A cysteine sat at the tip of a short loop, with an isoleucine on one side and a glycine on the other. It is our landmark on bacterial desulfoferrodoxin, the target of this series of nanobody variants. Nothing was tested at the bench, so every structure and every effect on binding was computed.

The target: MTERDQIYKCSICGNIVEVKHAGAGELACCGKSMIVLNANTEDAAIEKHVPQIESTEDGIVVRVGKVDHPMDNDHYIEWITLVAGNEVKTVYLTPNEEPVATFAVTAEEITVYAYCNLHGLWKSNM

The starting nanobody: QGQLVESGGGLVQPGGSLRLSCADAGDYFSVRDMAWYRQAPGKERELVARITGNGAIRYADFVKGRFTISRDNAKSTLYLQMNSLKPEDTAMYYCARYNYTGGGDGFEMYWGQGTRVTVSA

Here is the predicted structure of the unmutated complex.
């Protein structure tokens, strides 16, 4: 059974999909069930991934993490996603950019996700 | 899960070339993300080159155009062509396969046994 907005990854080829419509079935890729990505909420290593959210007059600024995450060609934050009610906005990042995204948003309850191409999915709330 | 078997290492003079091979006996070779790593004595294992199943390639900065990673899906074999070898390239070279996970560290590596490369006069 899937849920809307879940992120699944193939353990073999690394295909990533986001669920737009929930179904009772199983997602499969490369002959195996896809794995749901579980967002981590607490940093446990020197490298920081938990998104930091700062309010602004025009919305929010999200920076990953308490110390800027590396943005190298083989190790970087690939995207930052804002979830606010029914609104989902994603900013894709490239190597050598800052690990930062800005969102125009008025909602009071916000969840933010960041995806690291080596260390998986991370989230925080406001 | 299939075994990874590296070959092609050896002793070579500075400036020389070697071609490393990694035979993968497992299924789904053509779609797997794979890499070469190396480990010099007393040092940590470090990435040399990564190639995705769809052919995207990353090189470590120290490679500086000297090495080329490639794959032959028909033979289920990963290659590392190493040119302009330097003494600092002396290391055990490992073939590796990425196994992605849903949490924690994001992935696990499945390693071959390695092949030794020695660059000396």
């Amino acid at each position: 059974m899937t849920e809307r907005d879940q992120i699944y990854k193939c353990s073999i080829c690394g295909n990533i999909v986001e669920v737009k419509h929930a179904g009772a079935g199983e997602l499969a890729c490369c002959g195996k069930s896809m794995i749901v990505l579980n967002a981590n909420t607490e940093d446990a290593a020197i490298e920081k991934h938990v998104p930091q959210i700062e309010s602004t007059e025009d919305g929010i600024v999200v920076r990953v993490g308490k110390v800027d995450h590396p943005m190298d060609n083989d190790h970087y934050i690939e995207w930052i996603t804002l979830v606010a009610g029914n609104e989902v906005k994603t900013v894709y990042l490239t190597p050598n950019e800052e690990p930062v995204a800005t969102f125009a948003v008025t909602a009071e309850e916000i969840t933010v996700y960041a995806y690291c191409n080596l260390h998986g999915l991370w989230k925080s709330n406001m | 899960q299939g075994q990874l078997v590296e070959s092609g290492g050896g002793l070579v003079q500075p400036g020389g070339s070697l071609r490393l091979s990694c035979a993968d006996a497992g299924d789904y070779f053509s779609v797997r993300d794979m890499a070469w790593y190396r480990q010099a004595p007393g040092k940590e294992r470090e990435l040399v080159a990564r190639i995705t199943g769809n052919g995207a390639i990353r090189y470590a900065d120290f490679v500086k155009g000297r090495f080329t990673i490639s794959r032959d899906n028909a033979k289920s074999t990963l290659y590392l062509q190493m040119n302009s070898l330097k003494p600092e390239d002396t290391a055990m070279y490992y073939c590796a396969r990425y196994n992605y996970t849903g949490g924690g560290d994001g992935f696990e590596m499945y390693w071959g046994q390695g092949t030794r490369v020695t660059v000396s006069a």

Residues are numbered straight along each chain, without an antibody scheme. At the start, V31 in the binder's CDR1 lay against that cysteine, target C13. In CDR2, R58 met target D74, while in CDR3, Y100 rested on target K9, S11 and G14, and F107 on target L118. Each round edited the best binder so far, which I'll call the parent sequence.

## Round 1: V31W

V31W put tryptophan into CDR1, and predicted binding was far weaker. The valine had rested on target C13, but the variant could not be placed reliably, so we had no new contacts to read. The large ring probably lacked room. Valine stayed.

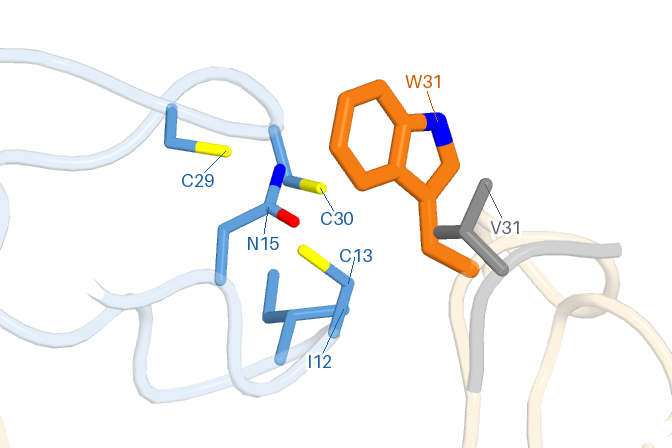
V31W, laid onto the parent's pose near target I12, C13 and C30, with the old side chain gray, the new one orange and target residues blue. Each close-up shows one of several predicted models, with close polar atoms joined by dashes; the text counts only contacts that most of the models share.

## Round 2: T52L

T52L, in CDR2, came out far ahead in the prediction. Threonine had made no lasting contact, whereas leucine lay against target D74. Its extra length plausibly closed a gap, letting it cover the carbon portion of the aspartate. The edit joined the parent sequence.

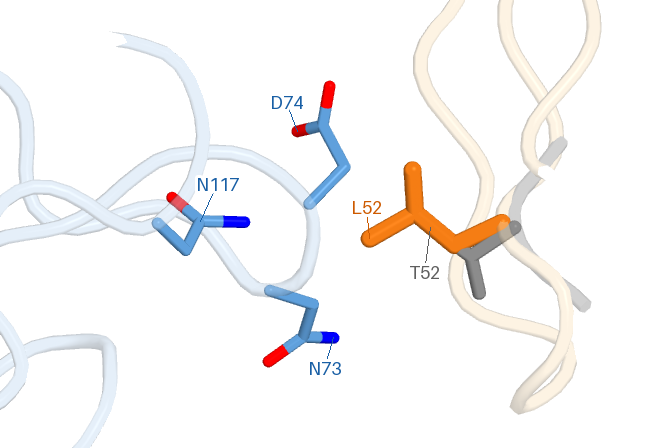
T52L near target N73, D74 and N117, with the old binder laid onto the new pose.

## Round 3: I57N and Y100N

Together, I57N in CDR2 and Y100N in CDR3 were predicted to weaken binding greatly. I57 had no steady hold on the target, but Y100 had touched target K9, S11 and L118, with a backbone-to-backbone hydrogen bond to S11. The variant had no trustworthy pose. Losing the ring was the likelier cause, though the pair left that open. Both edits were dropped.

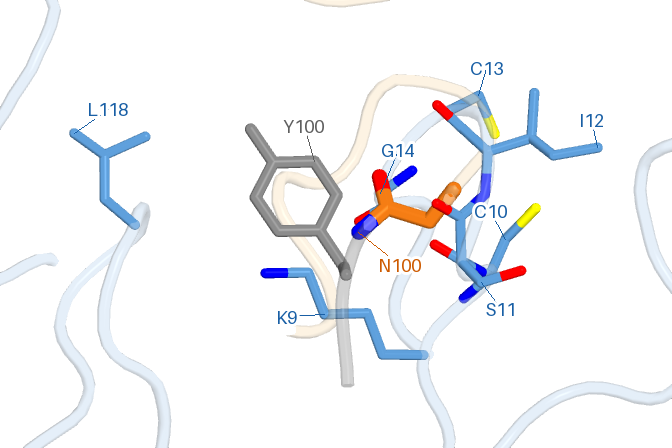
Y100N, laid onto the parent's pose near target K9, S11, G14 and L118.

## Round 4: N99E

With N99E in CDR3, predicted binding was stronger. Asparagine had grazed target S11; glutamate also brushed target K32, whose positive charge may have suited it. Farther off, binder R58 gained contact with target D72 and a salt bridge to D74, so some benefit may have been indirect. The edit was carried forward.

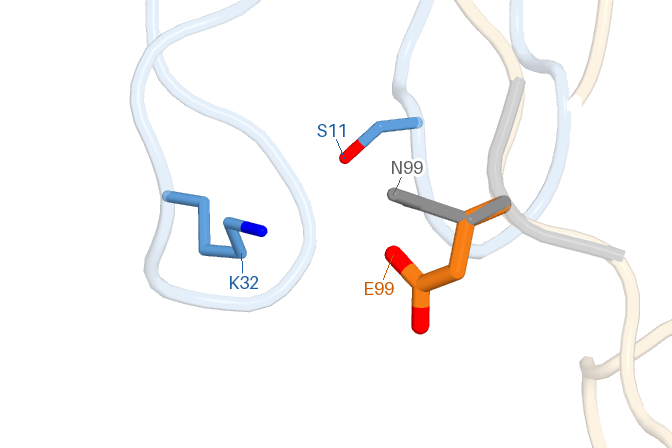
N99E beside target S11 and K32.

## Round 5: V31F

Back in CDR1, V31F came out behind in the prediction. Phenylalanine kept valine's contact with target C13 and added C30, but binder Y100 lost its packing and backbone bond with target S11. Taken with the tryptophan result, this suggested that bulk here disturbed the fit elsewhere. The parent sequence kept valine.

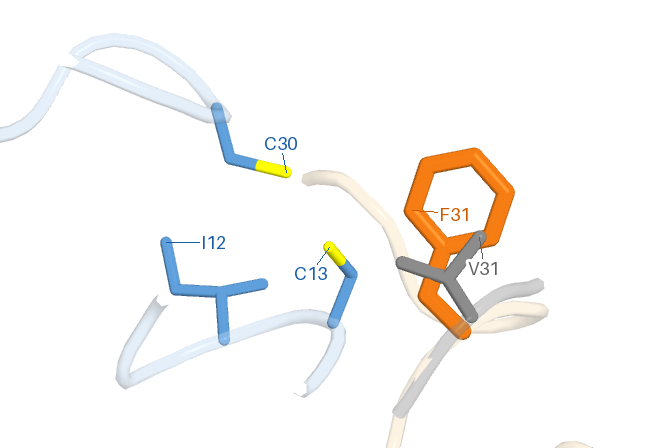
V31F beside target I12, C13 and C30.

## Round 6: D105N

D105N removed a charge from CDR3 and left predicted binding about the same. Aspartate had made a backbone hydrogen bond to target H119, while asparagine only skimmed L118 and H119. Neither that bond nor the charge seemed decisive, and the edit was not kept.

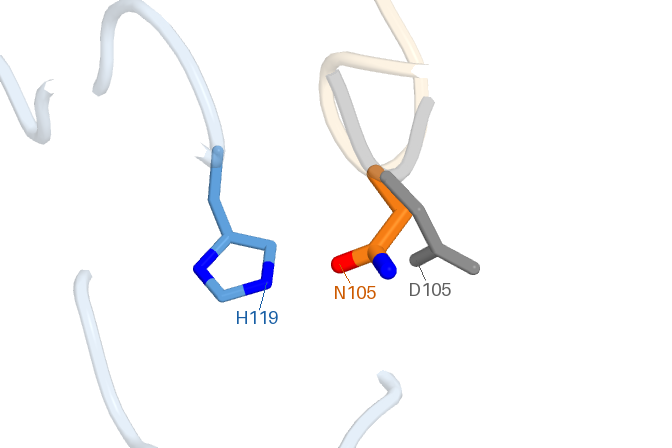
D105N beside target H119.

## Round 7: L52F

L52F, a further enlargement in CDR2, was predicted to weaken binding sharply. Like leucine, the ring touched target D74, and it also reached L118. Yet binder A56 came away from target N73 and D74, and binder R58 stopped packing against D72. The ring may have propped its neighbours off the surface. Leucine, between threonine and phenylalanine in size, remained.

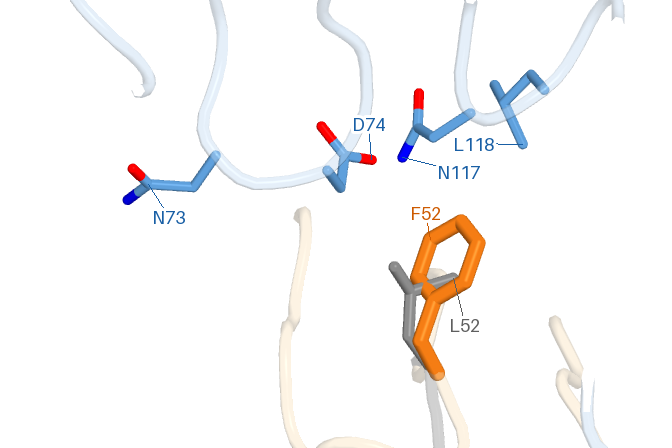
L52F among target N73, D74, N117 and L118.

## Round 8: R58L

Also in CDR2, R58L fell far behind in the prediction. Arginine had lain against target D72 and D74 and formed salt bridges with them. Leucine retained only the packing on D74, and binder A56 lost target N73 and D74. This acidic loop apparently needed a long, positively charged partner, and arginine stayed.

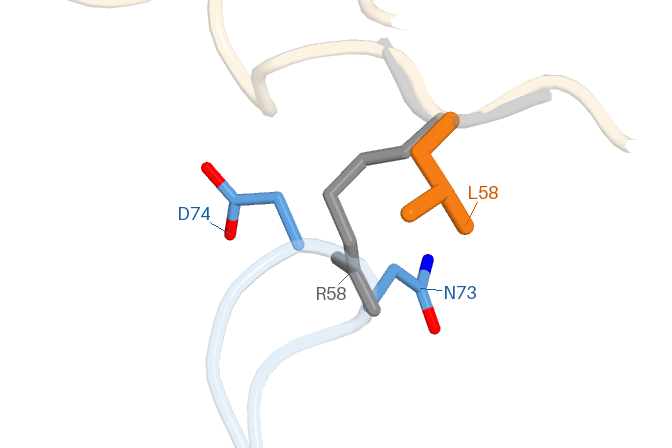
R58L near target N73 and D74, with the old binder laid onto the new pose.

## Round 9: G53N and F107L

G53N in CDR2 arrived with F107L in CDR3, and the pair was predicted to strengthen binding. Where glycine had no stable contact, asparagine made a hydrogen bond to the backbone of target C13. Phenylalanine had covered target L118 and H119; leucine held only L118, which binder Y98 now touched too. The new bond, the rearranged packing or both could have helped. Both edits entered the parent sequence.

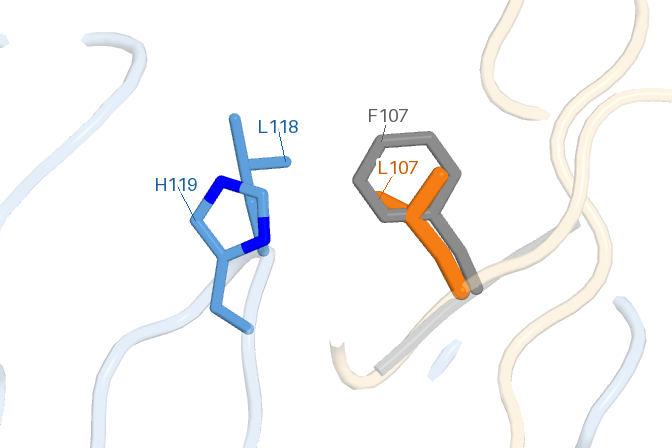
F107L beside target L118 and H119.

## Round 10: Y100D

Predicted binding was far weaker with Y100D in CDR3. Tyrosine had spanned target K9, S11, G14 and L118. Aspartate kept K9 and S11 and formed a salt bridge with K9, but lost the backbone bond to S11.

Elsewhere, binder Y28, V31 and R50 gained contacts, while N53 and G102 lost their hydrogen bonds and Y98 left target L118. A charge pair seemed a poor substitute for a broad ring, and tyrosine was retained.

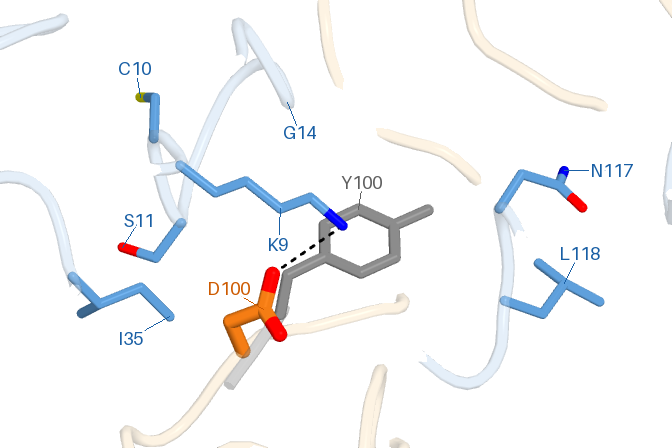
Y100D among target K9, S11, G14 and L118.

## Round 11: T101D

Next door, T101D came out far behind in the prediction. Both threonine and aspartate only grazed target I35 and L37, although binder Y100 lost target G14. The contacts hardly explained so large an effect; a charge beside hydrophobic side chains may have been costly. The edit was set aside.

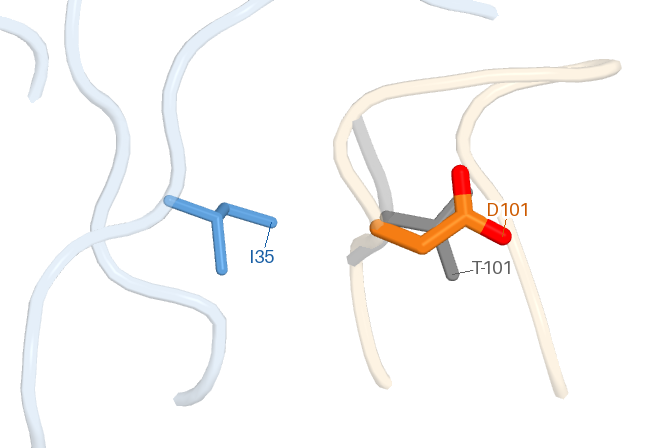
T101D beside target I35.

## Round 12: T101G and G102Y

The CDR3 pair T101G and G102Y was predicted to weaken binding. Position 101 kept its light touch on target I35 but lost L37. At 102, tyrosine leaned on target I35, and glycine's backbone bond to target N38 disappeared. Moving the glycine may have reshaped the loop, but neither edit could be blamed alone. Neither was kept.

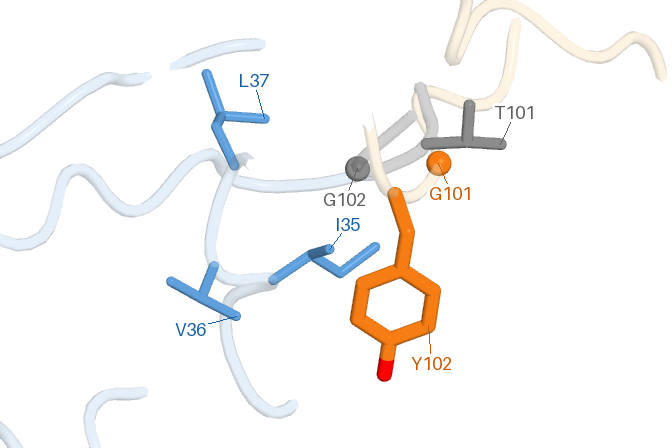
T101G and G102Y near target I35, V36 and L37.

## Round 13: G106N

With G106N, later in CDR3, predicted binding was weaker. Glycine had skimmed target L118, H119 and G120, and asparagine pressed more firmly on H119 and G120. Meanwhile, binder Y100 lost target G14 and L118, and binder R58 its packing on D72. The added side chain perhaps acted as a wedge. Glycine remained.

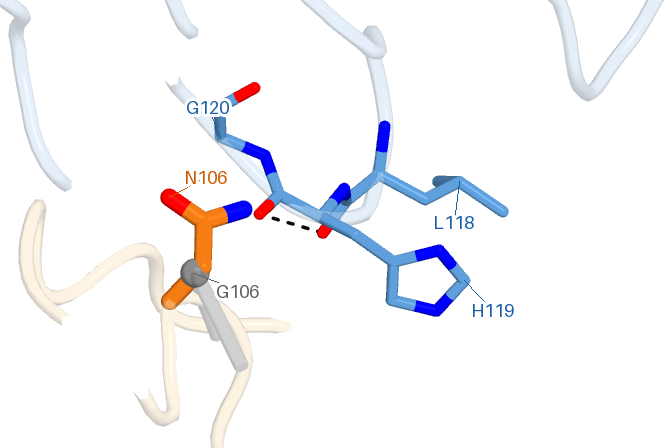
G106N beside target L118, H119 and G120.

## Round 14: Y100S

Y100S put the variant far behind in the prediction. Serine touched target K9 and hydrogen-bonded to it, but tyrosine's contacts with S11, G14 and L118 were gone. A hydroxyl without the ring apparently could not span this patch. The parent sequence stood.

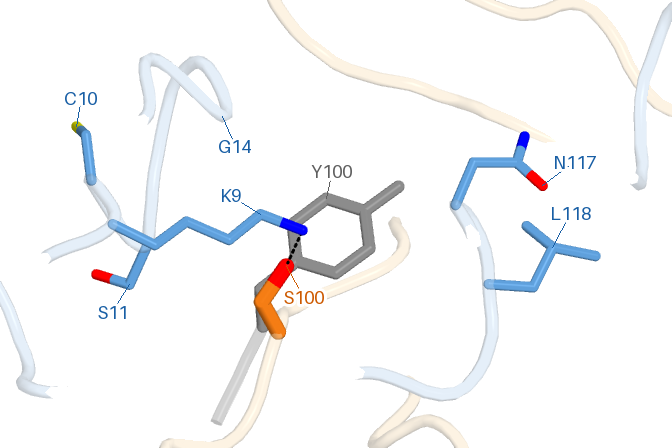
Y100S among target K9, S11, G14 and L118.

## Round 15: Y100L and G102R

Combining Y100L and G102R in CDR3 made predicted binding far weaker. Leucine kept target K9 and S11 but traded G14 and L118 for I35 and L37, and lost the backbone bond to S11. Arginine merely brushed I35, without glycine's bond to target N38.

The binder shifted: its G103 and G104 now bonded to target N38, while N53 let go of target C13 and G104 of target N40. Either edit could have driven the move, and both were dropped.

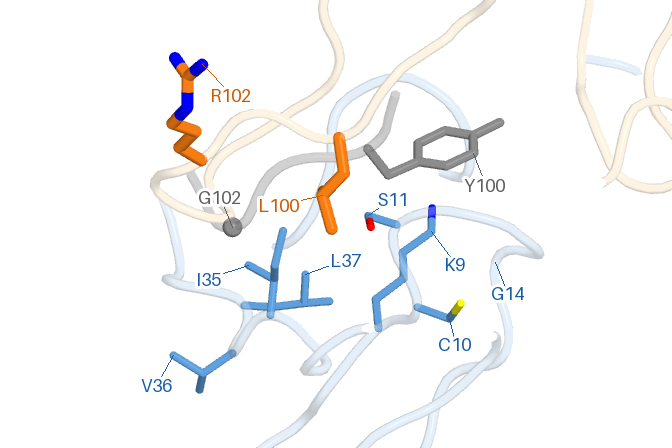
Y100L and G102R near target K9, S11, I35 and L37.

## The best design and what the target wanted

The parent sequence from round 9 ranked best, carrying T52L, G53N, N99E and F107L. Its predicted binding was far stronger than the starting design's, and its interface was modelled with confidence.

Its sequence: QGQLVESGGGLVQPGGSLRLSCADAGDYFSVRDMAWYRQAPGKERELVARILNNGAIRYADFVKGRFTISRDNAKSTLYLQMNSLKPEDTAMYYCARYEYTGGGDGLEMYWGQGTRVTVSA

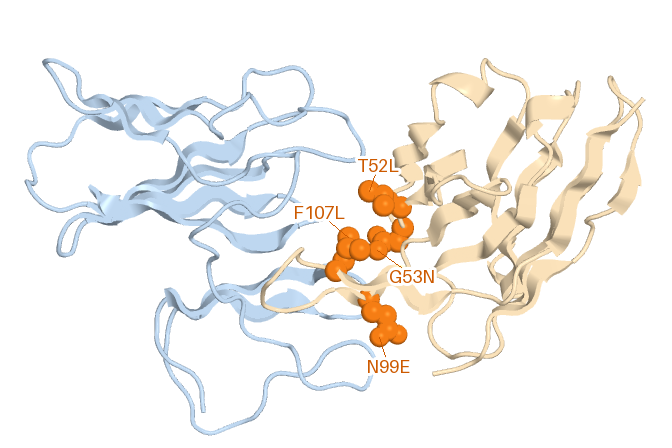
The whole final complex, with the target pale blue, the binder pale orange and side chains that differ from the start as orange spheres.

So what should you take away? In CDR3, the predictions favored tyrosine at 100, lying across target K9, S11, G14 and L118, with its backbone bonded to S11. Every variant that replaced it fell far behind. They also favored glutamate at 99, threonine over aspartate at 101, and glycine at 106 and probably 102.

In CDR2, they favored arginine at 58 against target D72 and D74, and a medium-sized hydrophobic side chain, leucine, at 52. Asparagine at 53, bonded to target C13, and leucine at 107, on target L118, were favored as a pair. In CDR1, a compact valine at 31 suited target C13, while the unedited Y28 and R32 covered target I12.

The predictions argued against aromatic bulk at binder positions 31 and 52, and against giving up the arginine at 58 or the ring at 100. A new local contact often came with losses elsewhere, so judge each edit across the whole interface.